Scientist: How does the starting nanobody sit on its target, a bacterial HPt domain-containing protein?

Target: MTDELPKKHLFTTMNYLLDLNHLRALEEISPGGETYKFMSELCILFLKDAPSAIQDLSKALVKGDIKAITQQSYRLKSMSSSLGATYMSDLCLQIERAMSEIDKDMALARTLGEQLKDAFLVTRDQVQAYVAQLPKPK

Starting nanobody: EVQLVESGGGLVQPGGSLRLSCTASGMIPSNSLWGWYRQAPGNQRELAATIMDGIGGIYADSVKGRFTISRDKNTVYLQMNSLKPEDTAVYYCHLRILGSNERLRDYWGQGTQVTVSS

Predicted starting complex, target first:
């Protein structure tokens, strides 16, 4: 365990929570210029699937199931980084690292799992704000 | 430098199935975005499907329920079921890589022909 966790919380900003440059890059692949439909559907899938992944990870953390923790943190890390949810992705990476140690740091992993729940709530707000600002179709 | 190679296209009758594959050669960083685009004769290239790691795919309305996108390591797949003549097109693999400096790079495959005809 290091002091790096408090530093990452101090850098919780709009771009660290949700990377707008990453989202703008995703907008460029919108089919037929339907950016609003494409980006809103992408965001809806994230907002729908992330709570399930967090719940599965939480269950694995309660059980102390190292394999399941590793699998679920990787799943959630991939989901988060793909949307540009950098803070959530970083928390998932730290859980993976805690499980890759010879001496598994389960207490740290459980703490990070609780922080991840809070991180999702603030990230959700940013995702919803991003969608609200997209140019809507007629 | 990344190169994309598609395979799995061909001629199939209506109602048939095809599975497209696209393998990236070269170093692919994590957090890459994968997709399949298609272009019918005389039309603009359109997104058919794209996939986000850990989340299900996003599909054009015209293929929803019939096509399934999936990814395994450096290979992305498009399972196309219940094919219709209007699915006839050249299908292109698309890979977007977001670097650590947030520099965006897009890669396209050469395309593979899918023809749905009696």
């Amino acid at each position: 365990m290091t002091d790096e966790l408090p530093k990452k919380h101090l850098f919780t900003t709009m771009n660290y929570l949700l990377d707008l440059n990453h989202l703008r890059a995703l907008e460029e692949i919108s089919p037929g210029g339907e950016t609003y439909k494409f980006m809103s559907e992408l965001c809806i899938l994230f907002l729908k699937d992330a709570p399930s992944a967090i719940q599965d990870l939480s269950k694995a953390l309660v059980k102390g199931d190292i394999k399941a923790i590793t699998q679920q943190s990787y799943r959630l890390k991939s989901m988060s980084s793909s949307l540009g949810a950098t803070y959530m992705s970083d928390l998932c990476l730290q859980i993976e690292r805690a499980m890759s140690e010879i001496d598994k740091d389960m207490a740290l992993a459980r703490t990070l799992g609780e922080q991840l729940k809070d991180a999702f709530l603030v990230t959700r707000d940013q995702v919803q704000a991003y969608v609200a600002q997209l140019p809507k179709p007629k | 430098e990344v190169q994309l190679v598609e395979s799995g296209g061909g001629l199939v009758q209506p109602g048939g199935s095809l599975r497209l594959s696209c393998t990236a050669s070269g170093m692919i960083p994590s957090n890459s975005l994968w997709g399949w685009y298609r272009q019918a004769p005389g039309n603009q290239r359109e997104l058919a499907a794209t996939i986000m790691d850990g989340i299900g795919g996003i599909y054009a309305d015209s293929v929803k329920g019939r096509f399934t996108i999936s990814r395994d390591k450096n290979t992305v797949y498009l399972q196309m079921n219940s094919l219709k003549p209007e699915d006839t097109a050249v299908y292109y693999c698309h890979l977007r890589i977001l670097g650590s400096n947030e520099r965006l790079r897009d890669y396209w495959g050469q395309g593979t022909q899918v023809t749905v005809s009696s």

Colleague: It has no reliable predicted pose. Every structure and binding effect here is computed rather than measured. Numbering runs sequentially along each chain, with no antibody scheme, and each mutant is compared with the best design so far, the template.

Scientist: What happens with Ile55Glu, in the binder's CDR2 loop?

Colleague: Ile55 has no contacts we can assign yet. The mutant underperforms in silico, and its placement is also uncertain. A charge may be unwelcome here, but no contacts confirm that.

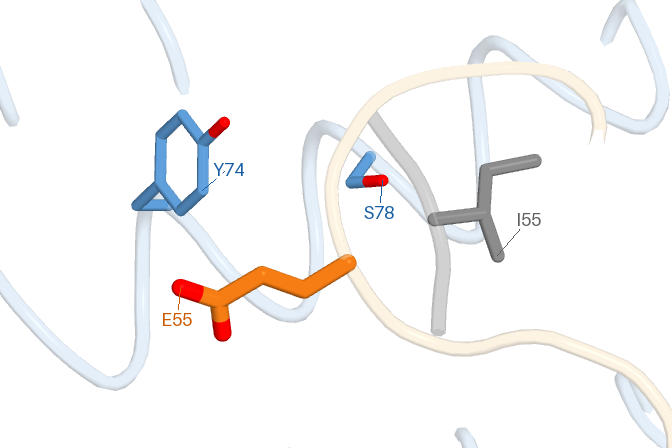
Ile55Glu near target Tyr74 and Ser78, with the old binder laid onto the new pose, the old side chain gray, the new one orange and target residues blue. Dashes in these pictures mark polar contacts in a single prediction; the discussion ignores those that don't recur across predictions.

Scientist: And Leu104Tyr, in CDR3?

Colleague: Leu104's partners are likewise unknown. The prediction comes out about level, so the template stays. The tyrosine rests against target Glu28 and Ile29, without an evident advantage.

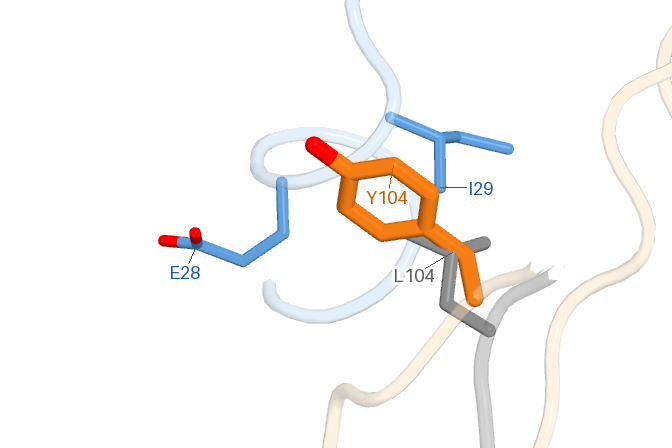
Leu104Tyr with target Glu28 and Ile29, the old binder overlaid on the new pose.

Scientist: What about adding a side chain in CDR2 with Gly54His?

Colleague: Gly54 cannot be placed against the target either. This mutant underperforms in silico and finds no dependable pose. The loop may need glycine's flexibility or small size, though that is conjecture.

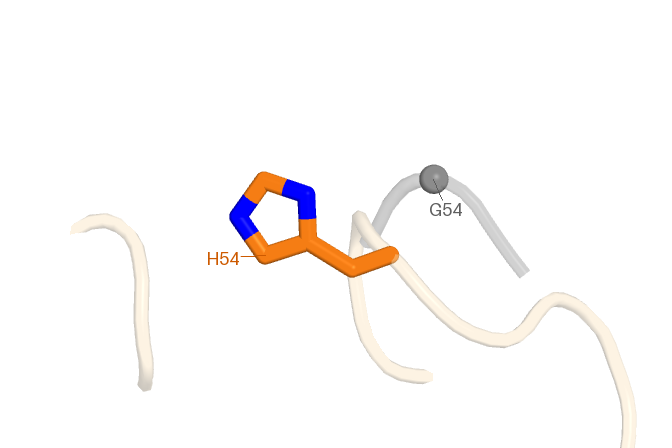
Gly54His, with the old binder laid onto the new pose and no target residue near enough to draw.

Scientist: How does Ser32Asn fare, in CDR1?

Colleague: Ser32 also has no assignable partners. The swap outperforms the start in silico and gives the new template. The binder now has a defined pose, although Asn32 only grazes target Ile29. So little contact suggests an indirect effect, perhaps on loop shape.

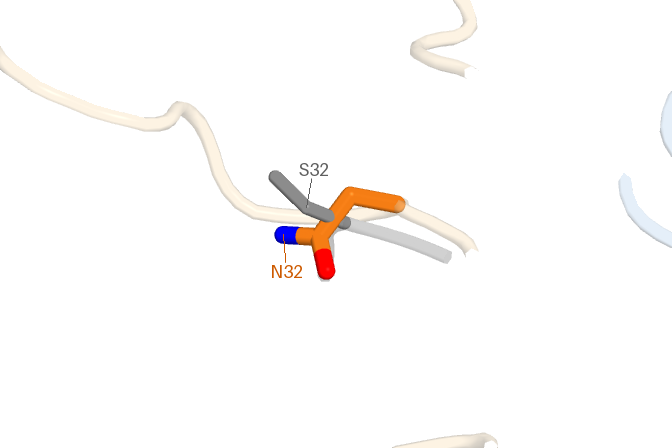
Ser32Asn, with the old binder overlaid on the new pose and no target residue within drawing range.

Scientist: On that template, what does Ile55Tyr do?

Colleague: Binder Ile55 now nestles among target Leu42, Leu45, Met79, Ser82 and Leu83, a largely hydrophobic patch formed by helices. Tyrosine underperforms in silico, and the pose becomes uncertain again. Its long, hydroxyl-tipped ring probably fits poorly where a compact aliphatic side chain sat.

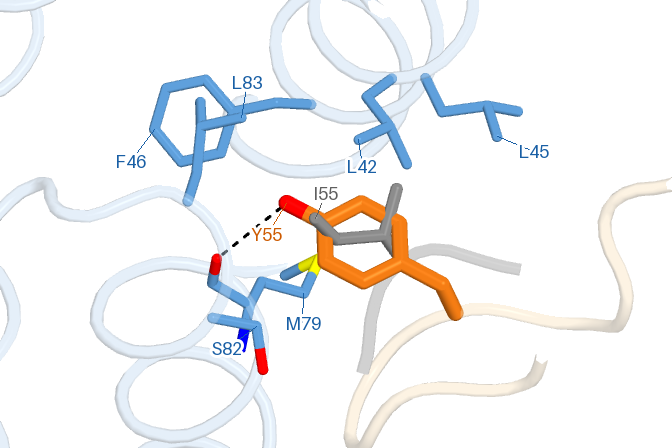
Ile55Tyr among target Leu42, Leu45, Phe46, Met79, Ser82 and Leu83.

Scientist: What about a ring in CDR3, with Ile97Phe?

Colleague: Ile97 makes no consistent contact with the target. The mutant outperforms the template by a wide margin in silico, so Phe97 is carried forward with Asn32. Phe97 only brushes target Ile29, but its binder neighbor Leu98 gains contact with target Glu28. The ring may help by positioning CDR3.

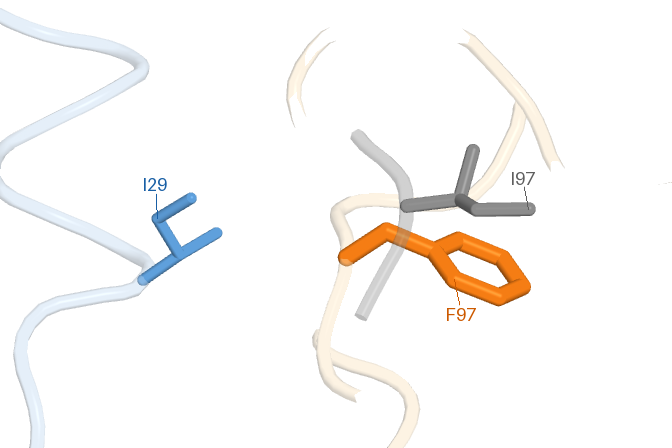
Ile97Phe beside target Ile29.

Scientist: How does Leu104Tyr behave in this background?

Colleague: Here binder Leu104 lies against target Ile29. The swap underperforms in silico, and leucine stays. Tyrosine gives up that contact and merely skims target Glu28. Its earlier neutrality may mean that the unsettled starting design had no firm leucine contact to lose.

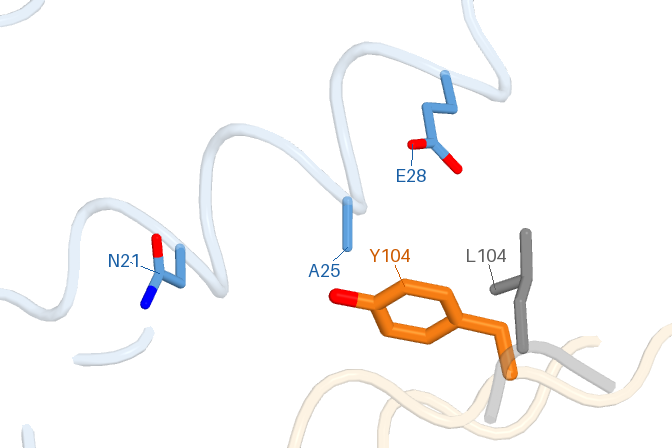
Leu104Tyr with target Asn21, Ala25 and Glu28, the old binder laid onto the new pose.

Scientist: And Leu33Gln, in CDR1?

Colleague: Leu33 meets target Ile29, Pro31 and Phe38. In silico, the mutant underperforms badly, and its pose can no longer be trusted. Glutamine is roughly similar in size, but those nonpolar side chains offer its amide no hydrogen bonds, so burying it is probably costly.

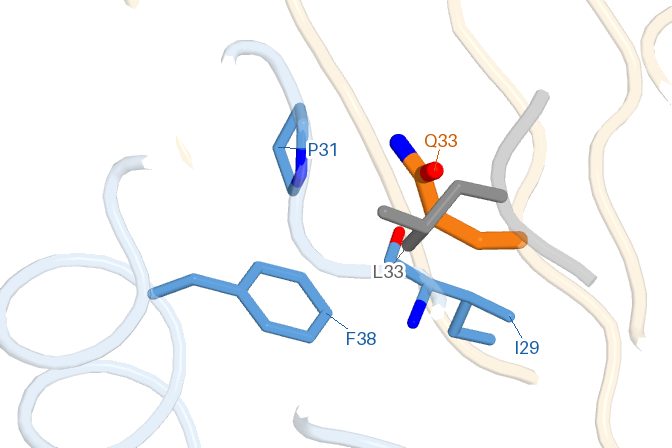
Leu33Gln with target Ile29, Pro31 and Phe38.

Scientist: What comes of Leu98Phe, in CDR3?

Colleague: Leu98 sits against Ala25 and Glu28 on a target helix. Phenylalanine underperforms heavily in silico. Yet it keeps both partners and adds target Ile29, while binder Arg96 gains a hydrogen bond to that isoleucine's backbone. The contacts don't explain the loss; possibly accommodating the ring strains the loop.

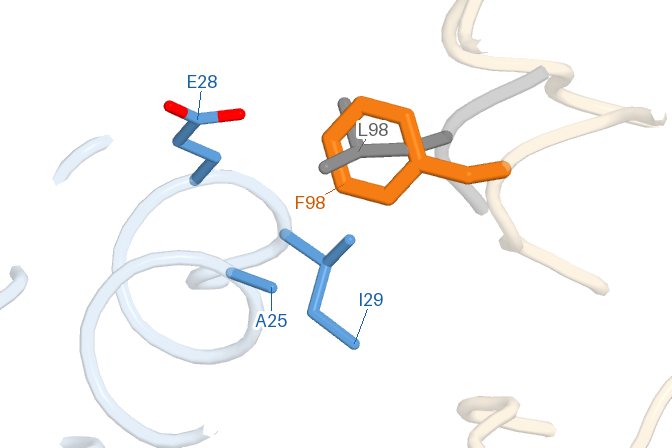
Leu98Phe against target Ala25, Glu28 and Ile29.

Scientist: Back in CDR2, what about Ile55Thr?

Colleague: In this template, Ile55 contacts target Leu42, Leu45, Ser82 and Leu83. The mutant underperforms by a large margin in silico. Threonine retains only Leu42, although binder Met52 now reaches target Ser82. It branches like isoleucine but is smaller and polar, so it likely leaves the hydrophobic patch poorly covered.

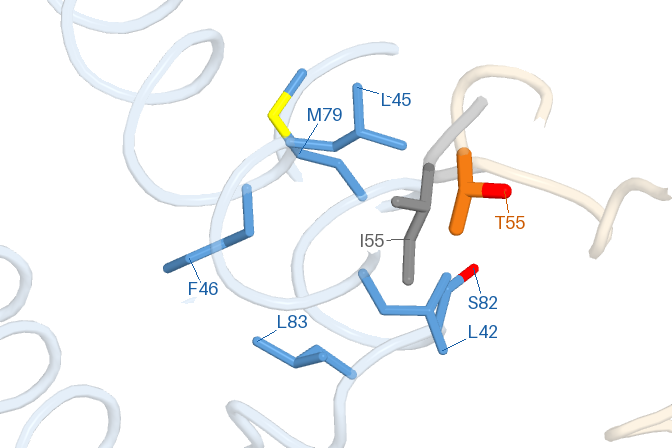
Ile55Thr among target Leu42, Leu45, Phe46, Met79, Ser82 and Leu83.

Scientist: And nearby, Gly57Asn?

Colleague: Binder Gly57 makes only glancing contact with target Leu45. With asparagine, the design greatly underperforms in silico and has no clear placement. That faint contact hardly accounts for it. Glycine may permit a backbone turn or close approach that a side chain disrupts.

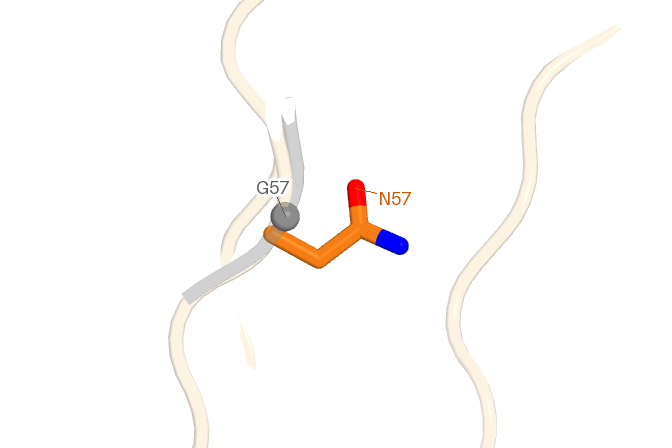
Gly57Asn, with no target residue close enough to show.

Scientist: What does Asn31Ile do in CDR1?

Colleague: Asn31 lightly touches target His22 and Ile29. Isoleucine outperforms it in silico and joins Asn32 and Phe97 in the template. Ile31 settles against His22, suggesting that a nonpolar side chain makes fuller contact with the histidine ring than the amide does.

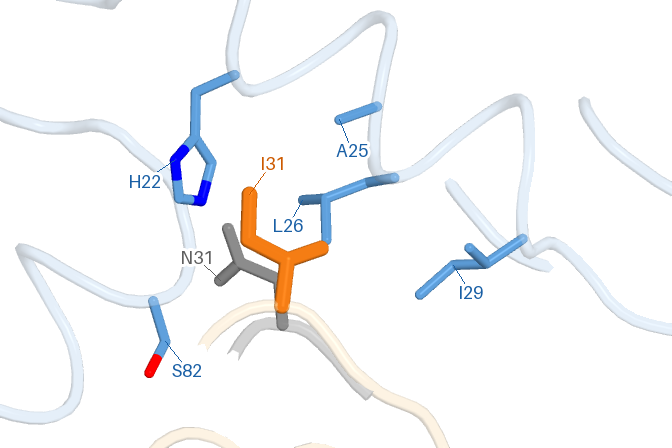
Asn31Ile with target His22, Ala25, Leu26, Ile29 and Ser82.

Scientist: How about Leu98Ile?

Colleague: Binder Leu98 now lies along target Ala25, Glu28 and Ile29. The two designs perform about equally in silico, so leucine is retained. Isoleucine touches the same residues. Taken with the phenylalanine result, this suggests that the position tolerates different branching better than a bulky ring.

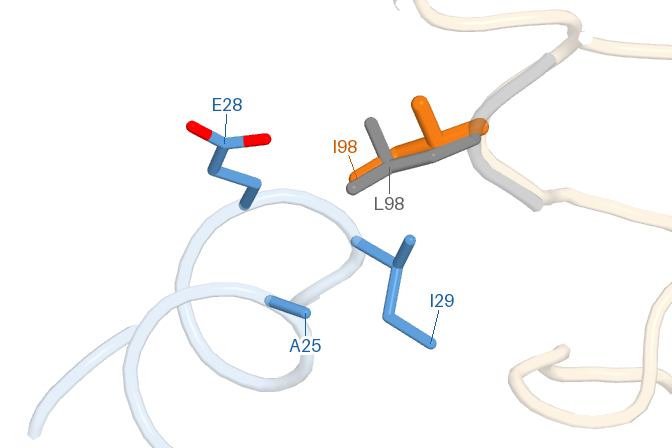
Leu98Ile against target Ala25, Glu28 and Ile29.

Scientist: What happens with Ile55Asn?

Colleague: Binder Ile55 still covers target Leu42, Leu45, Ser82 and Leu83. This swap underperforms severely in silico. Asparagine keeps just Leu42, and binder Asp53 loses its backbone hydrogen bond to target Ser82, even as binder Met52 gains contact with that serine. Glutamate, tyrosine, threonine and asparagine together point to a need for a medium-sized, fully nonpolar side chain.

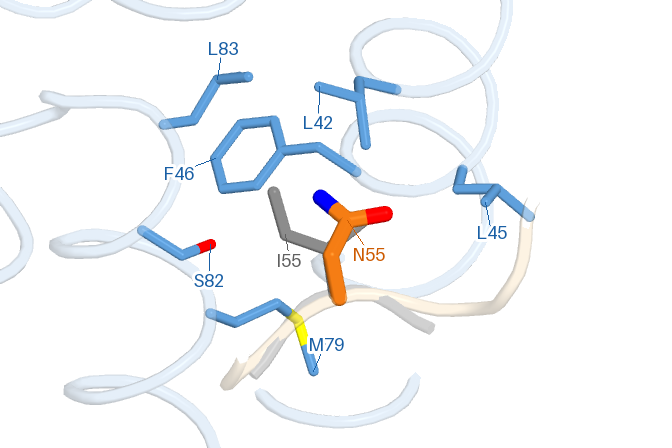
Ile55Asn among target Leu42, Leu45, Phe46, Met79, Ser82 and Leu83.

Scientist: And Ile58Val, also in CDR2?

Colleague: Ile58 leans on target Phe38, Glu41 and Leu42. The computed result is essentially a tie, and the template stands. The shorter valine loses Leu42. Elsewhere, binder Met52 meets target Ser82, and binder Asp61 and Lys64 form salt bridges with target Lys37 and Glu41, respectively. Those gains may offset the lost packing.

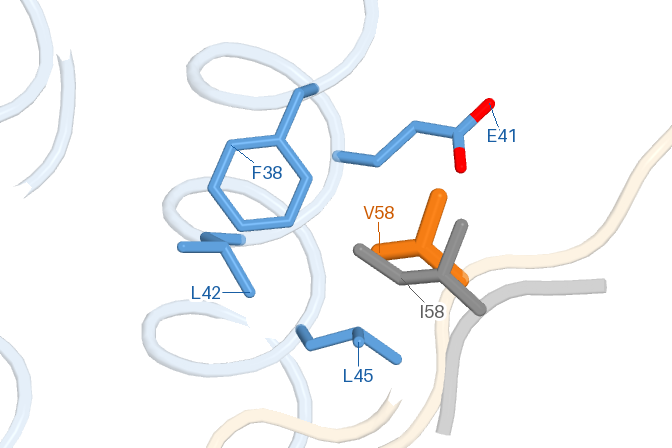
Ile58Val with target Phe38, Glu41, Leu42 and Leu45.

Scientist: Which design is best overall?

Colleague: The one carrying Asn31Ile, Ser32Asn and Ile97Phe. It far outperforms the start in silico, and its interface is predicted with confidence.

Final nanobody: EVQLVESGGGLVQPGGSLRLSCTASGMIPSINLWGWYRQAPGNQRELAATIMDGIGGIYADSVKGRFTISRDKNTVYLQMNSLKPEDTAVYYCHLRFLGSNERLRDYWGQGTQVTVSS

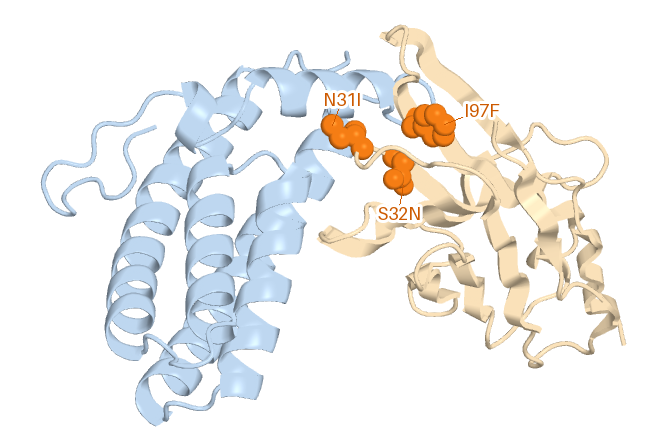
The whole final complex, with the target pale blue, the binder pale orange and side chains that differ from the start as orange spheres.

Scientist: So what does this target want from a binder?

Colleague: The predictions favor aliphatic side chains spread over its mostly helical face. In CDR2, Ile55 covers target Leu42, Leu45, Ser82 and Leu83. Binder Met52 meets target Leu26 and Leu42, while binder Ile58, where valine also serves, lies on target Phe38 and Glu41. Binder Leu33, Leu98 and Leu104 gather around target Ile29, with isoleucine acceptable at 98. Binder Ile31 meets target His22, and framework Leu47 meets target Pro31. Hydrogen bonds link the binder's Asp53 backbone to target Ser82, and binder Arg96 to the target's Ser30 backbone.

The predictions also favor binder Asn32 and Phe97, probably as loop supports, and glycine at 54 and 57. They argue against polar replacements at binder positions 33 and 55, and against aromatic rings at 55, 98 and, once the pose is defined, 104.